The target was the double-stranded DNA deaminase immunity protein of Burkholderia cenocepacia.

Target sequence: MYADDFDGEIEIDEVDSLVEFLSRRPAFDANNFVLTFEESGFPQLNIFAKNDIAVVYYMDIGENFVSKGNSASGGTEKFYENKLGGEVDLSKDCVVSKEQMIEAAKQFFATKQRPEQLTWSEL

Starting nanobody, numbered sequentially rather than by an antibody scheme: QLQLVESGGGLVQAGGSLRLSCTASGSAWSMGWFRQGPGKEREFVAYIQLGQGSTYYADSVKGRFTISRDNAKNTLYLQMNSLKSEDTAVYYCAAYESIEYLPFVWGKGTRVTVSS

Structure prediction before any mutation:
Amino acid sequence: MYADDFDGEIEIDEVDSLVEFLSRRPAFDANNFVLTFEESGFPQLNIFAKNDIAVVYYMDIGENFVSKGNSASGGTEKFYENKLGGEVDLSKDCVVSKEQMIEAAKQFFATKQRPEQLTWSEL
Amino acid sequence: QLQLVESGGGLVQAGGSLRLSCTASGSAWSMGWFRQGPGKEREFVAYIQLGQGSTYYADSVKGRFTISRDNAKNTLYLQMNSLKSEDTAVYYCAAYESIEYLPFVWGKGTRVTVSS
């Protein structure tokens, strides 16, 4: 599986390596992960992570989904696109735990399909 | 609404080079190139996530094509080297306008013809 983060691209072939990679927080207590099996980059998981929270996208050109959190009161949470910043404000409604993100990524690694362990909103 | 304007298409001999450009009317979260050859479905060529800088290439173009950007001009480039007759297609710029909603936008295309 191809995997990219703030520090560049690697290839992941074991689930334990995936879990270790998804724990990395190189700057701002944050990361942005891109996970795909296809050299085209689609379908992909695109993951904004900060500390113990994340927002997960499943993206396949024109067919896109975002994680849906358990309870939200409105407002936004700040995430980062790169190690120099690139701030993005994402809806708190989309925020899931780090543990939910890791389990979703493990299911994507195993099945190459949109993880069923998350609730999704279609975009 | 984001608008994409492609340029740089034309007629070139096999083994030659072209550079395609795509100018975006505003910010894009990611941009890429797709193509449609005669009697074929539209296929992926190259893609870049602009914030992180992640790049992707179709196997058929790896080592011959290079995607790049000019952040100051909101312009995406496709450098096409060692062109083959099978590269003959209409090339489309495409973009995700924002990460929040992921609206996907297409340009009108630019024609590339590779003669043998």
């Amino acid at each position: 599986m191809y995997a990219d983060d703030f520090d560049g691209e690697i290839e992941i072939d074991e689930v334990d390596s995936l879990v270790e990679f998804l724990s990395r927080r190189p700057a701002f207590d944050a990361n942005n992960f891109v996970l795909t099996f296809e050299e085209s980059g689609f379908p992909q998981l695109n993951i904004f992570a900060k500390n113990d929270i994340a927002v997960v996208y499943y993206m396949d050109i024109g067919e896109n989904f975002v994680s849906k959190g358990n309870s939200a009161s409105g407002g936004t949470e700040k995430f980062y696109e790169n190690k120099l910043g690139g701030e993005v404000d994402l809806s708190k409604d989309c925020v899931v735990s780090k543990e939910q993100m890791i389990e979703a990524a493990k299911q994507f690694f195993a099945t190459k399909q949109r993880p069923e362990q998350l609730t999704w909103s279609e975009l | 609404q984001l608008q994409l304007v492609e340029s740089g298409g034309g007629l070139v001999q096999a083994g030659g080079s072209l550079r395609l450009s795509c100018t975006a009317s505003g910010s894009a979260w990611s941009m890429g190139w797709f193509r449609q050859g005669p009697g074929k479905e539209r296929e992926f060529v190259a893609y870049i996530q602009l914030g992180q800088g992640s790049t992707y290439y179709a196997d058929s173009v790896k080592g011959r094509f290079t995607i790049s950007r000019d952040n100051a001009k909101n312009t995406l480039y496709l450098q096409m080297n060692s062109l083959k007759s099978e590269d003959t297609a209409v090339y489309y710029c495409a973009a995700y306008e924002s990460i929040e909603y992921l609206p996907f936008v297409w340009g009108k295309g630019t024609r590339v013809t590779v003669s043998s």

All structures and changes in binding described here were computed predictions, not measurements.

## Trial 1: Positions 30, 52 and 104

The binder received Ser30 to Gly in CDR1, Gln52 to Leu in CDR2 and Phe104 to Trp in CDR3. Ser30 had made no lasting contact, while Gln52 had rested against target Asp5 and Phe104 against target Ile61. This form was predicted to perform worse than the starting design, which remained the reference.

Leu52 lay against target Asp4, Asp5, Phe6 and Asn32, and Trp104 against Phe42. Binder Trp29 shifted and lost its hydrogen bond to target Glu81, while binder Gln49 exchanged target Asn32 for Gln44. This disturbance may have been costly, but no single substitution could be blamed.

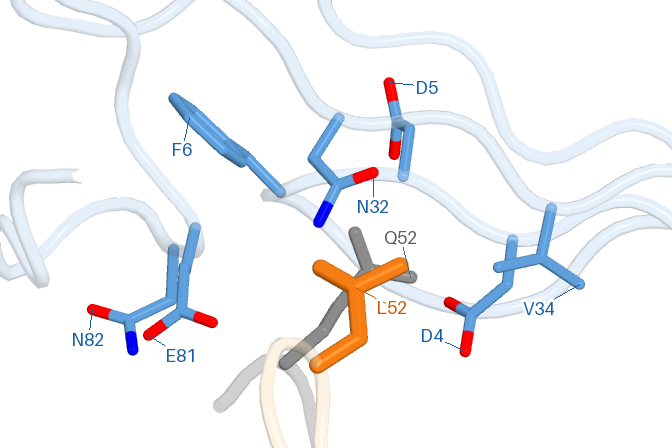
Gln52 to Leu, with the old side chain gray, the new one orange and target residues, including Asp4, Asp5, Phe6 and Asn32, blue. Throughout, dashed lines are the polar contacts of just the one model drawn; some don't hold up in repeat predictions, and the text doesn't count them.

## Trial 2: Positions 52, 100 and 104

Gln52 to Leu and Phe104 to Trp were next examined with Glu100 to Asn, at a CDR3 position that had only grazed target Tyr57 and Leu123. Predicted binding was diminished, and the reference stood.

Leu52 made the same contacts as in trial 1, Trp104 met target Ile61, and Asn100 hydrogen-bonded to the backbone of target Asp89. However, binder Gln49 traded its hydrogen bonds with target Asn32 and Asn46 for Gln44, which may have outweighed the gains.

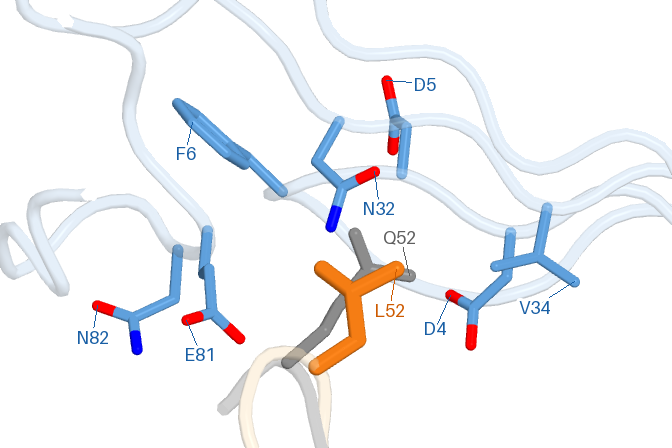
Gln52 to Leu beside target Asp4, Asp5, Phe6 and Asn32.

## Trial 3: Positions 49, 100 and 102

This trial combined Gln49 to Asp, Glu100 to Val and Leu102 to Trp. Gln49, in CDR2, had hydrogen-bonded to target Asn32 and Asn46, and Leu102, in CDR3, had nestled among target Tyr57, Met59, Asn64 and Leu123. The set greatly destabilized the modelled complex and was discarded.

The binder could not be placed reliably, so no new contacts could be read. Lost hydrogen bonding at position 49 and crowding at 102 were both plausible causes.

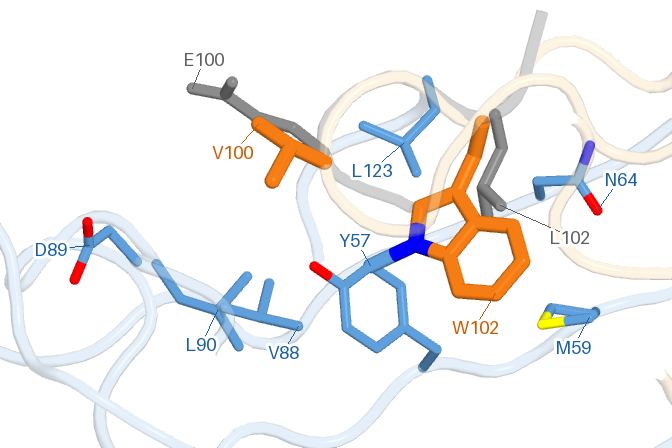
Leu102 to Trp and Glu100 to Val, with target Tyr57, Met59, Asn64, Asp89 and Leu123.

## Trial 4: Positions 52, 103 and 104

Gln52 to Leu and Phe104 to Trp were evaluated with Pro103 to Lys, at a CDR3 position lacking any stable target contact. The prediction was strongly favorable, and this variant became the reference.

Leu52 packed against target Phe6 and Asn32, Lys103 found no steady partner, and Trp104 brushed target Ile61 and Gly62. Binder Phe44 gained target Phe42 and Ile61, and binder Tyr57 formed a backbone hydrogen bond with target Glu39, although binder Tyr96 lost some packing. Removing a rigid proline may have let the binder settle differently while preserving the Gln49 bonds, but that substitution was not tested alone.

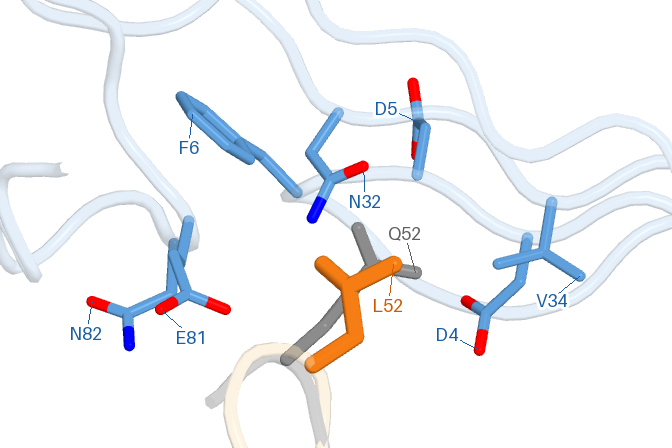
Gln52 to Leu near target Asp5, Phe6 and Asn32.

## Trial 5: Position 51

The binder was changed by Gly51 to Tyr in CDR2, where the glycine backbone had hydrogen-bonded to target Asn82. A predicted impairment followed, and glycine was retained.

Tyr51 kept that bond and added packing against target Glu81, Asn82 and Gly86. Yet binder Gln49 lost target Asn46, and binder Phe44 lost target Phe42. Accommodating the large ring probably displaced more useful contacts.

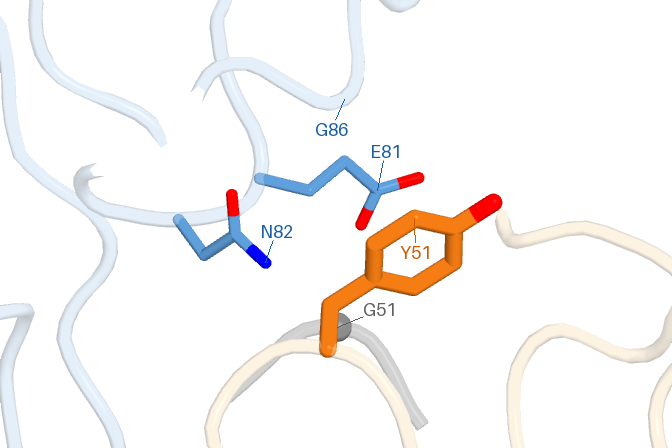
Gly51 to Tyr with target Glu81, Asn82 and Gly86.

## Trial 6: Position 30

Ser30 to Gly was made alone, removing a side chain with no persistent target contact. It probably weakened the modelled interaction and was not adopted.

Gly30 also lacked a partner. Neighboring Trp29 gained target Phe48, but hydrogen bonds from binder Gln49 to target Asn46 and from binder Tyr57 to target Glu39 disappeared. Any effect was presumably indirect, through a more flexible CDR1.

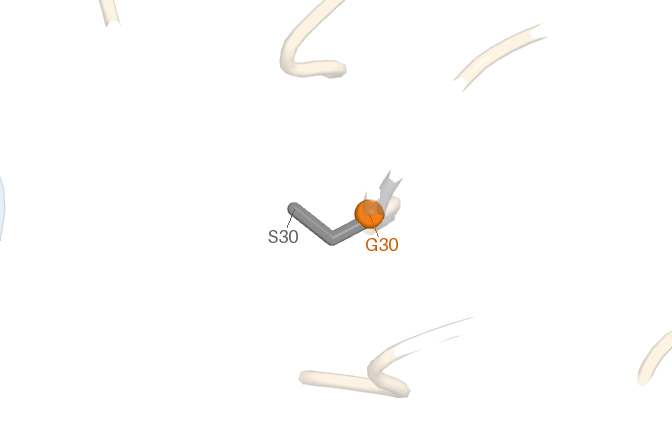
Ser30 to Gly, with no target residue near enough to be drawn.

## Trial 7: Position 29

Trp29 to Phe reduced a CDR1 side chain that had packed against target Asn46 and Met59 and hydrogen-bonded to Glu81. The Phe form was predicted to perform better than the reference and replaced it.

Phe29 touched target Asn46, Phe48 and Glu81 only lightly, while binder Leu52 gained target Asp5. The contacts did not readily explain the improvement, though the smaller ring may have fitted with less strain.

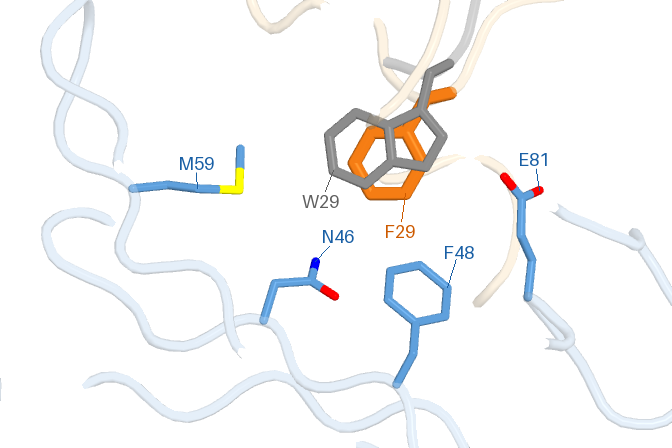
Trp29 to Phe among target Asn46, Phe48, Met59 and Glu81.

## Trial 8: Position 100

Glu100 to Asn was examined by itself. The glutamate had made only glancing contact with target Asp89, Leu90 and Leu123. Predicted binding was essentially unaffected, so Glu100 stayed.

Asn100 hydrogen-bonded to the backbone of target Asp89, and binder Lys103 to that of target Leu123. Such bonds may merely have replaced bonds to water, yielding little net gain.

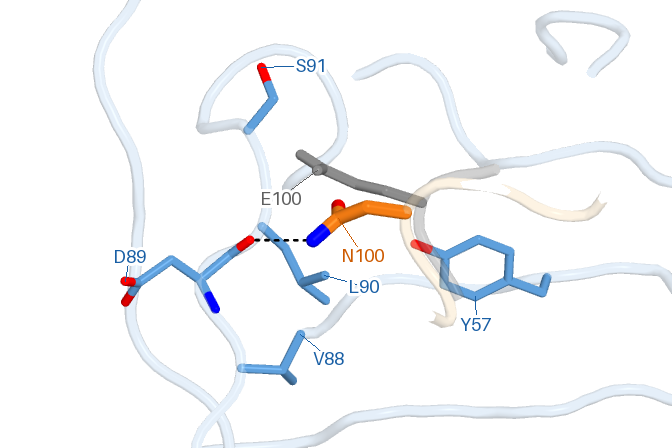
Glu100 to Asn beside target Val88, Asp89 and Leu90.

## Trial 9: Position 102

Leu102 to Trp, now alone, enlarged the side chain lying among target Tyr57, Met59, Asn64 and Leu123. The computed outcome was a severely destabilized complex, and leucine was kept.

No dependable binding arrangement emerged. The site probably had too little room for an indole ring, which could also have accounted for the result of trial 3.

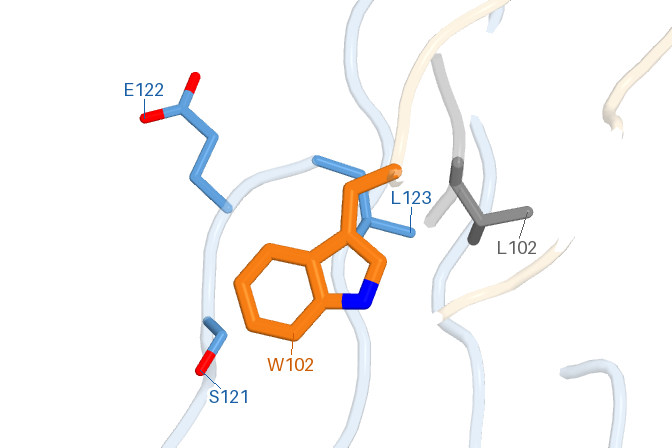
Leu102 to Trp, with the old binder superimposed on the new pose, near target Ser121, Glu122 and Leu123.

## Trial 10: Position 30

Ser30 to Gly was evaluated again, now beside Phe29, with the serine still lacking a steady contact. The prediction was slightly favorable, and the variant became the reference.

Gly30 did not engage the target either, but binder Tyr57 and Tyr96 gained hydrogen bonds to the backbone of target Ser40 and Gly62, respectively, while Leu52 left target Asp5. The contrast with trial 6 suggested that added flexibility suited a loop carrying phenylalanine better than one carrying tryptophan.

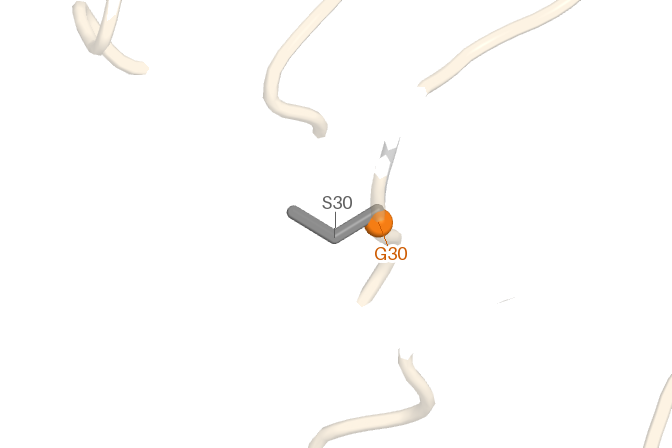
Ser30 to Gly, with no target residue within drawing range.

## Trial 11: Position 29

The binder was changed by Phe29 to Ile, removing a ring that by now rested against target Phe48 and Glu81. Predicted binding was greatly impaired, and Phe29 remained.

Ile29 only skimmed target Glu81, and binder Gln49 lost its bonds to target Asn32 and Asn46. Hydrophobicity alone was apparently insufficient: a short, branched side chain seemed unable to fill the space that suited a phenyl ring.

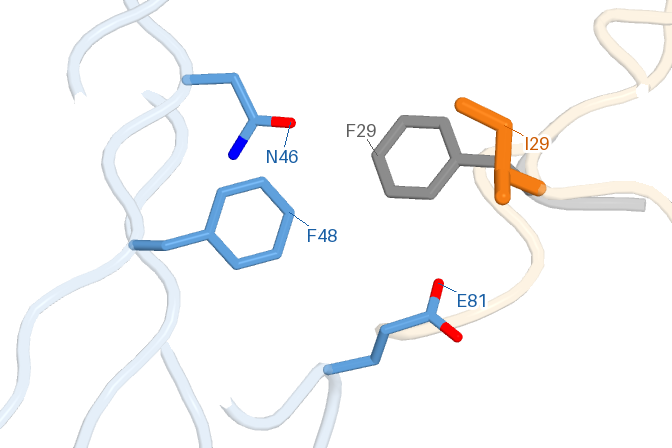
Phe29 to Ile with target Asn46, Phe48 and Glu81.

## Trial 12: Position 104

Trp104 to Phe restored the starting residue where tryptophan had lightly touched target Ile61 and Gly62. It left the modelled interaction about the same, and the reference kept Trp104.

Phe104 grazed target Ile61, and binder Phe44, Tyr57 and Tyr96 shed contacts without evident cost. Either ring seemed acceptable at this peripheral position, so tryptophan was unlikely to have driven the gain in trial 4.

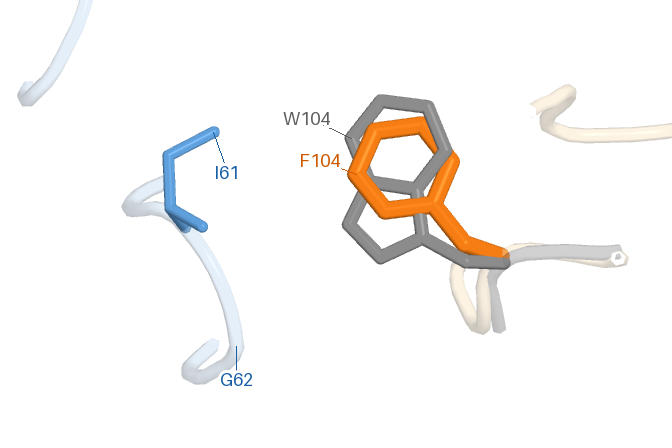
Trp104 to Phe next to target Ile61 and Gly62.

## Trial 13: Positions 29, 51 and 52

Phe29 to Trp, Gly51 to Ser and Leu52 to Gly were combined. On the target, Phe29 had packed against Phe48 and Glu81, Gly51 had brushed Glu81 and Asn82, and Leu52 had covered Phe6 and Asn32. This form was predicted to perform far worse than the reference and was dropped.

Trp29 and Ser51 hydrogen-bonded to target Glu81, and Ser51 also to Asn82. Gly52, however, held no contact, and binder Gln49 lost target Asn32 and Asn46. The new bonds apparently could not repay these losses, although each substitution's share was unresolved.

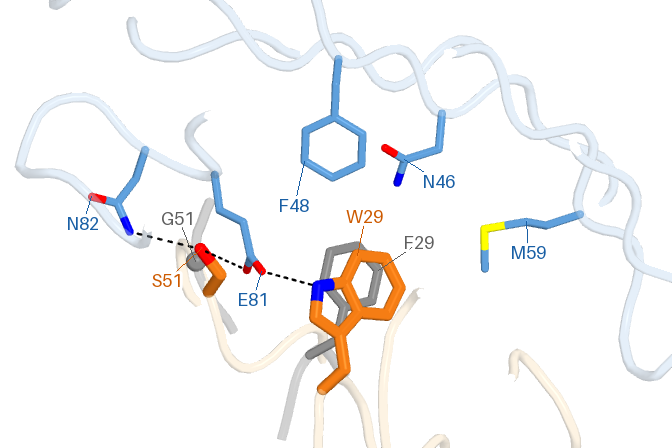
Phe29 to Trp and Gly51 to Ser, with target Phe48, Met59, Glu81 and Asn82.

## Trial 14: Position 100

Glu100 to Gln was examined, removing the charge from a side chain that lay against target Leu90. Computed binding was effectively unchanged, as was the reference.

Gln100 kept that packing and hydrogen-bonded to the backbone of target Asp89. As with asparagine, neither the charge nor the added bond appeared to matter much.

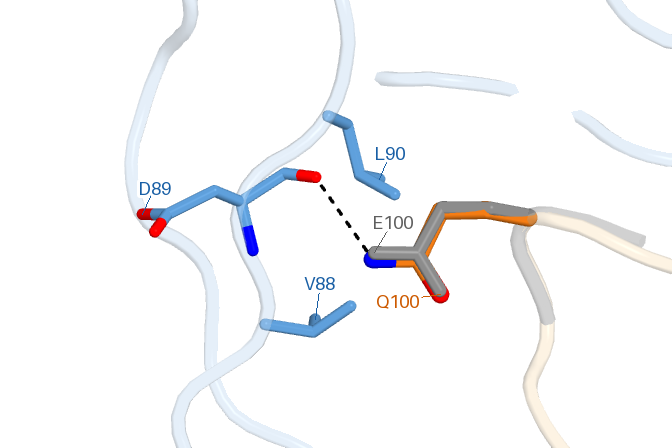
Glu100 to Gln alongside target Val88, Asp89 and Leu90.

## Trial 15: Position 102

Leu102 to Asn placed a polar group of similar size where leucine had contacted target Tyr57, Met59, Asn64 and Leu123. It strongly destabilized the predicted complex and was rejected.

Asn102 hydrogen-bonded to target Asn64 and the Leu123 backbone but no longer packed against Tyr57 or Met59, and binder Gln49 lost target Asn32. Together with trial 9, this suggested a site selective for both nonpolar character and moderate size.

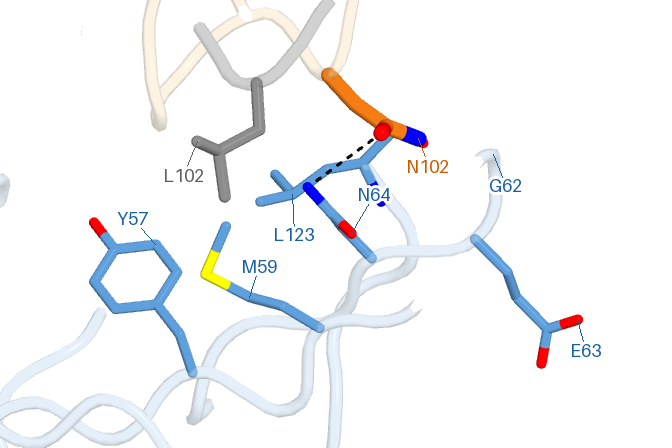
Leu102 to Asn among target Tyr57, Met59, Asn64 and Leu123.

## What the predictions favored

The best design was the reference from trial 10, predicted to bind far better than the starting nanobody. It carried Trp29 to Phe, Ser30 to Gly, Gln52 to Leu, Pro103 to Lys and Phe104 to Trp.

Final sequence: QLQLVESGGGLVQAGGSLRLSCTASGSAFGMGWFRQGPGKEREFVAYIQLGLGSTYYADSVKGRFTISRDNAKNTLYLQMNSLKSEDTAVYYCAAYESIEYLKWVWGKGTRVTVSS

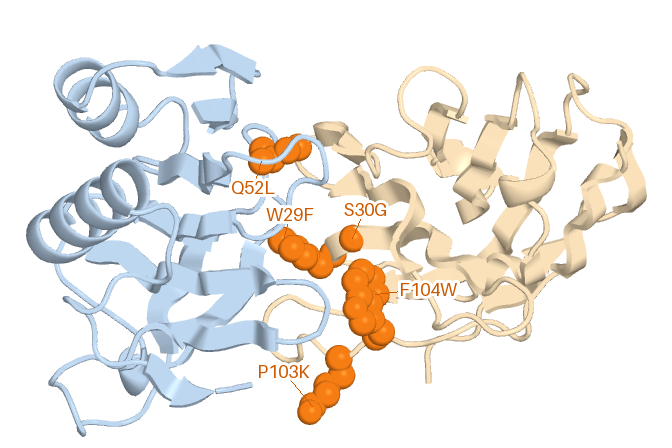
The whole final complex, with the target pale blue, the binder pale orange and the side chains that differ from the start as orange spheres.

The predictions favored nonpolar side chains of fitting size: leucine at binder position 102 against target Tyr57 and Met59, and phenylalanine at 29 against target Phe48 and Glu81. They also favored keeping the amide of binder Gln49 bonded to target Asn32 and Asn46, an arrangement disrupted in every poorer variant whose contacts could be read. Binder Phe34, Phe44, Tyr47, Tyr56, Tyr96 and Ile99 supplied further packing, and Lys62 formed a salt bridge with target Glu39, though none of these was varied.

Binder Leu52, against target Phe6, and Lys103 were favored only as part of a combination, and Gly30 helped slightly only beside Phe29. Position 100 tolerated Glu, Asn or Gln, and position 104 Phe or Trp. The predictions argued against a bulky or polar residue at 102, isoleucine at 29, tyrosine at 51, and new contacts gained at the expense of the Gln49 hydrogen bonds.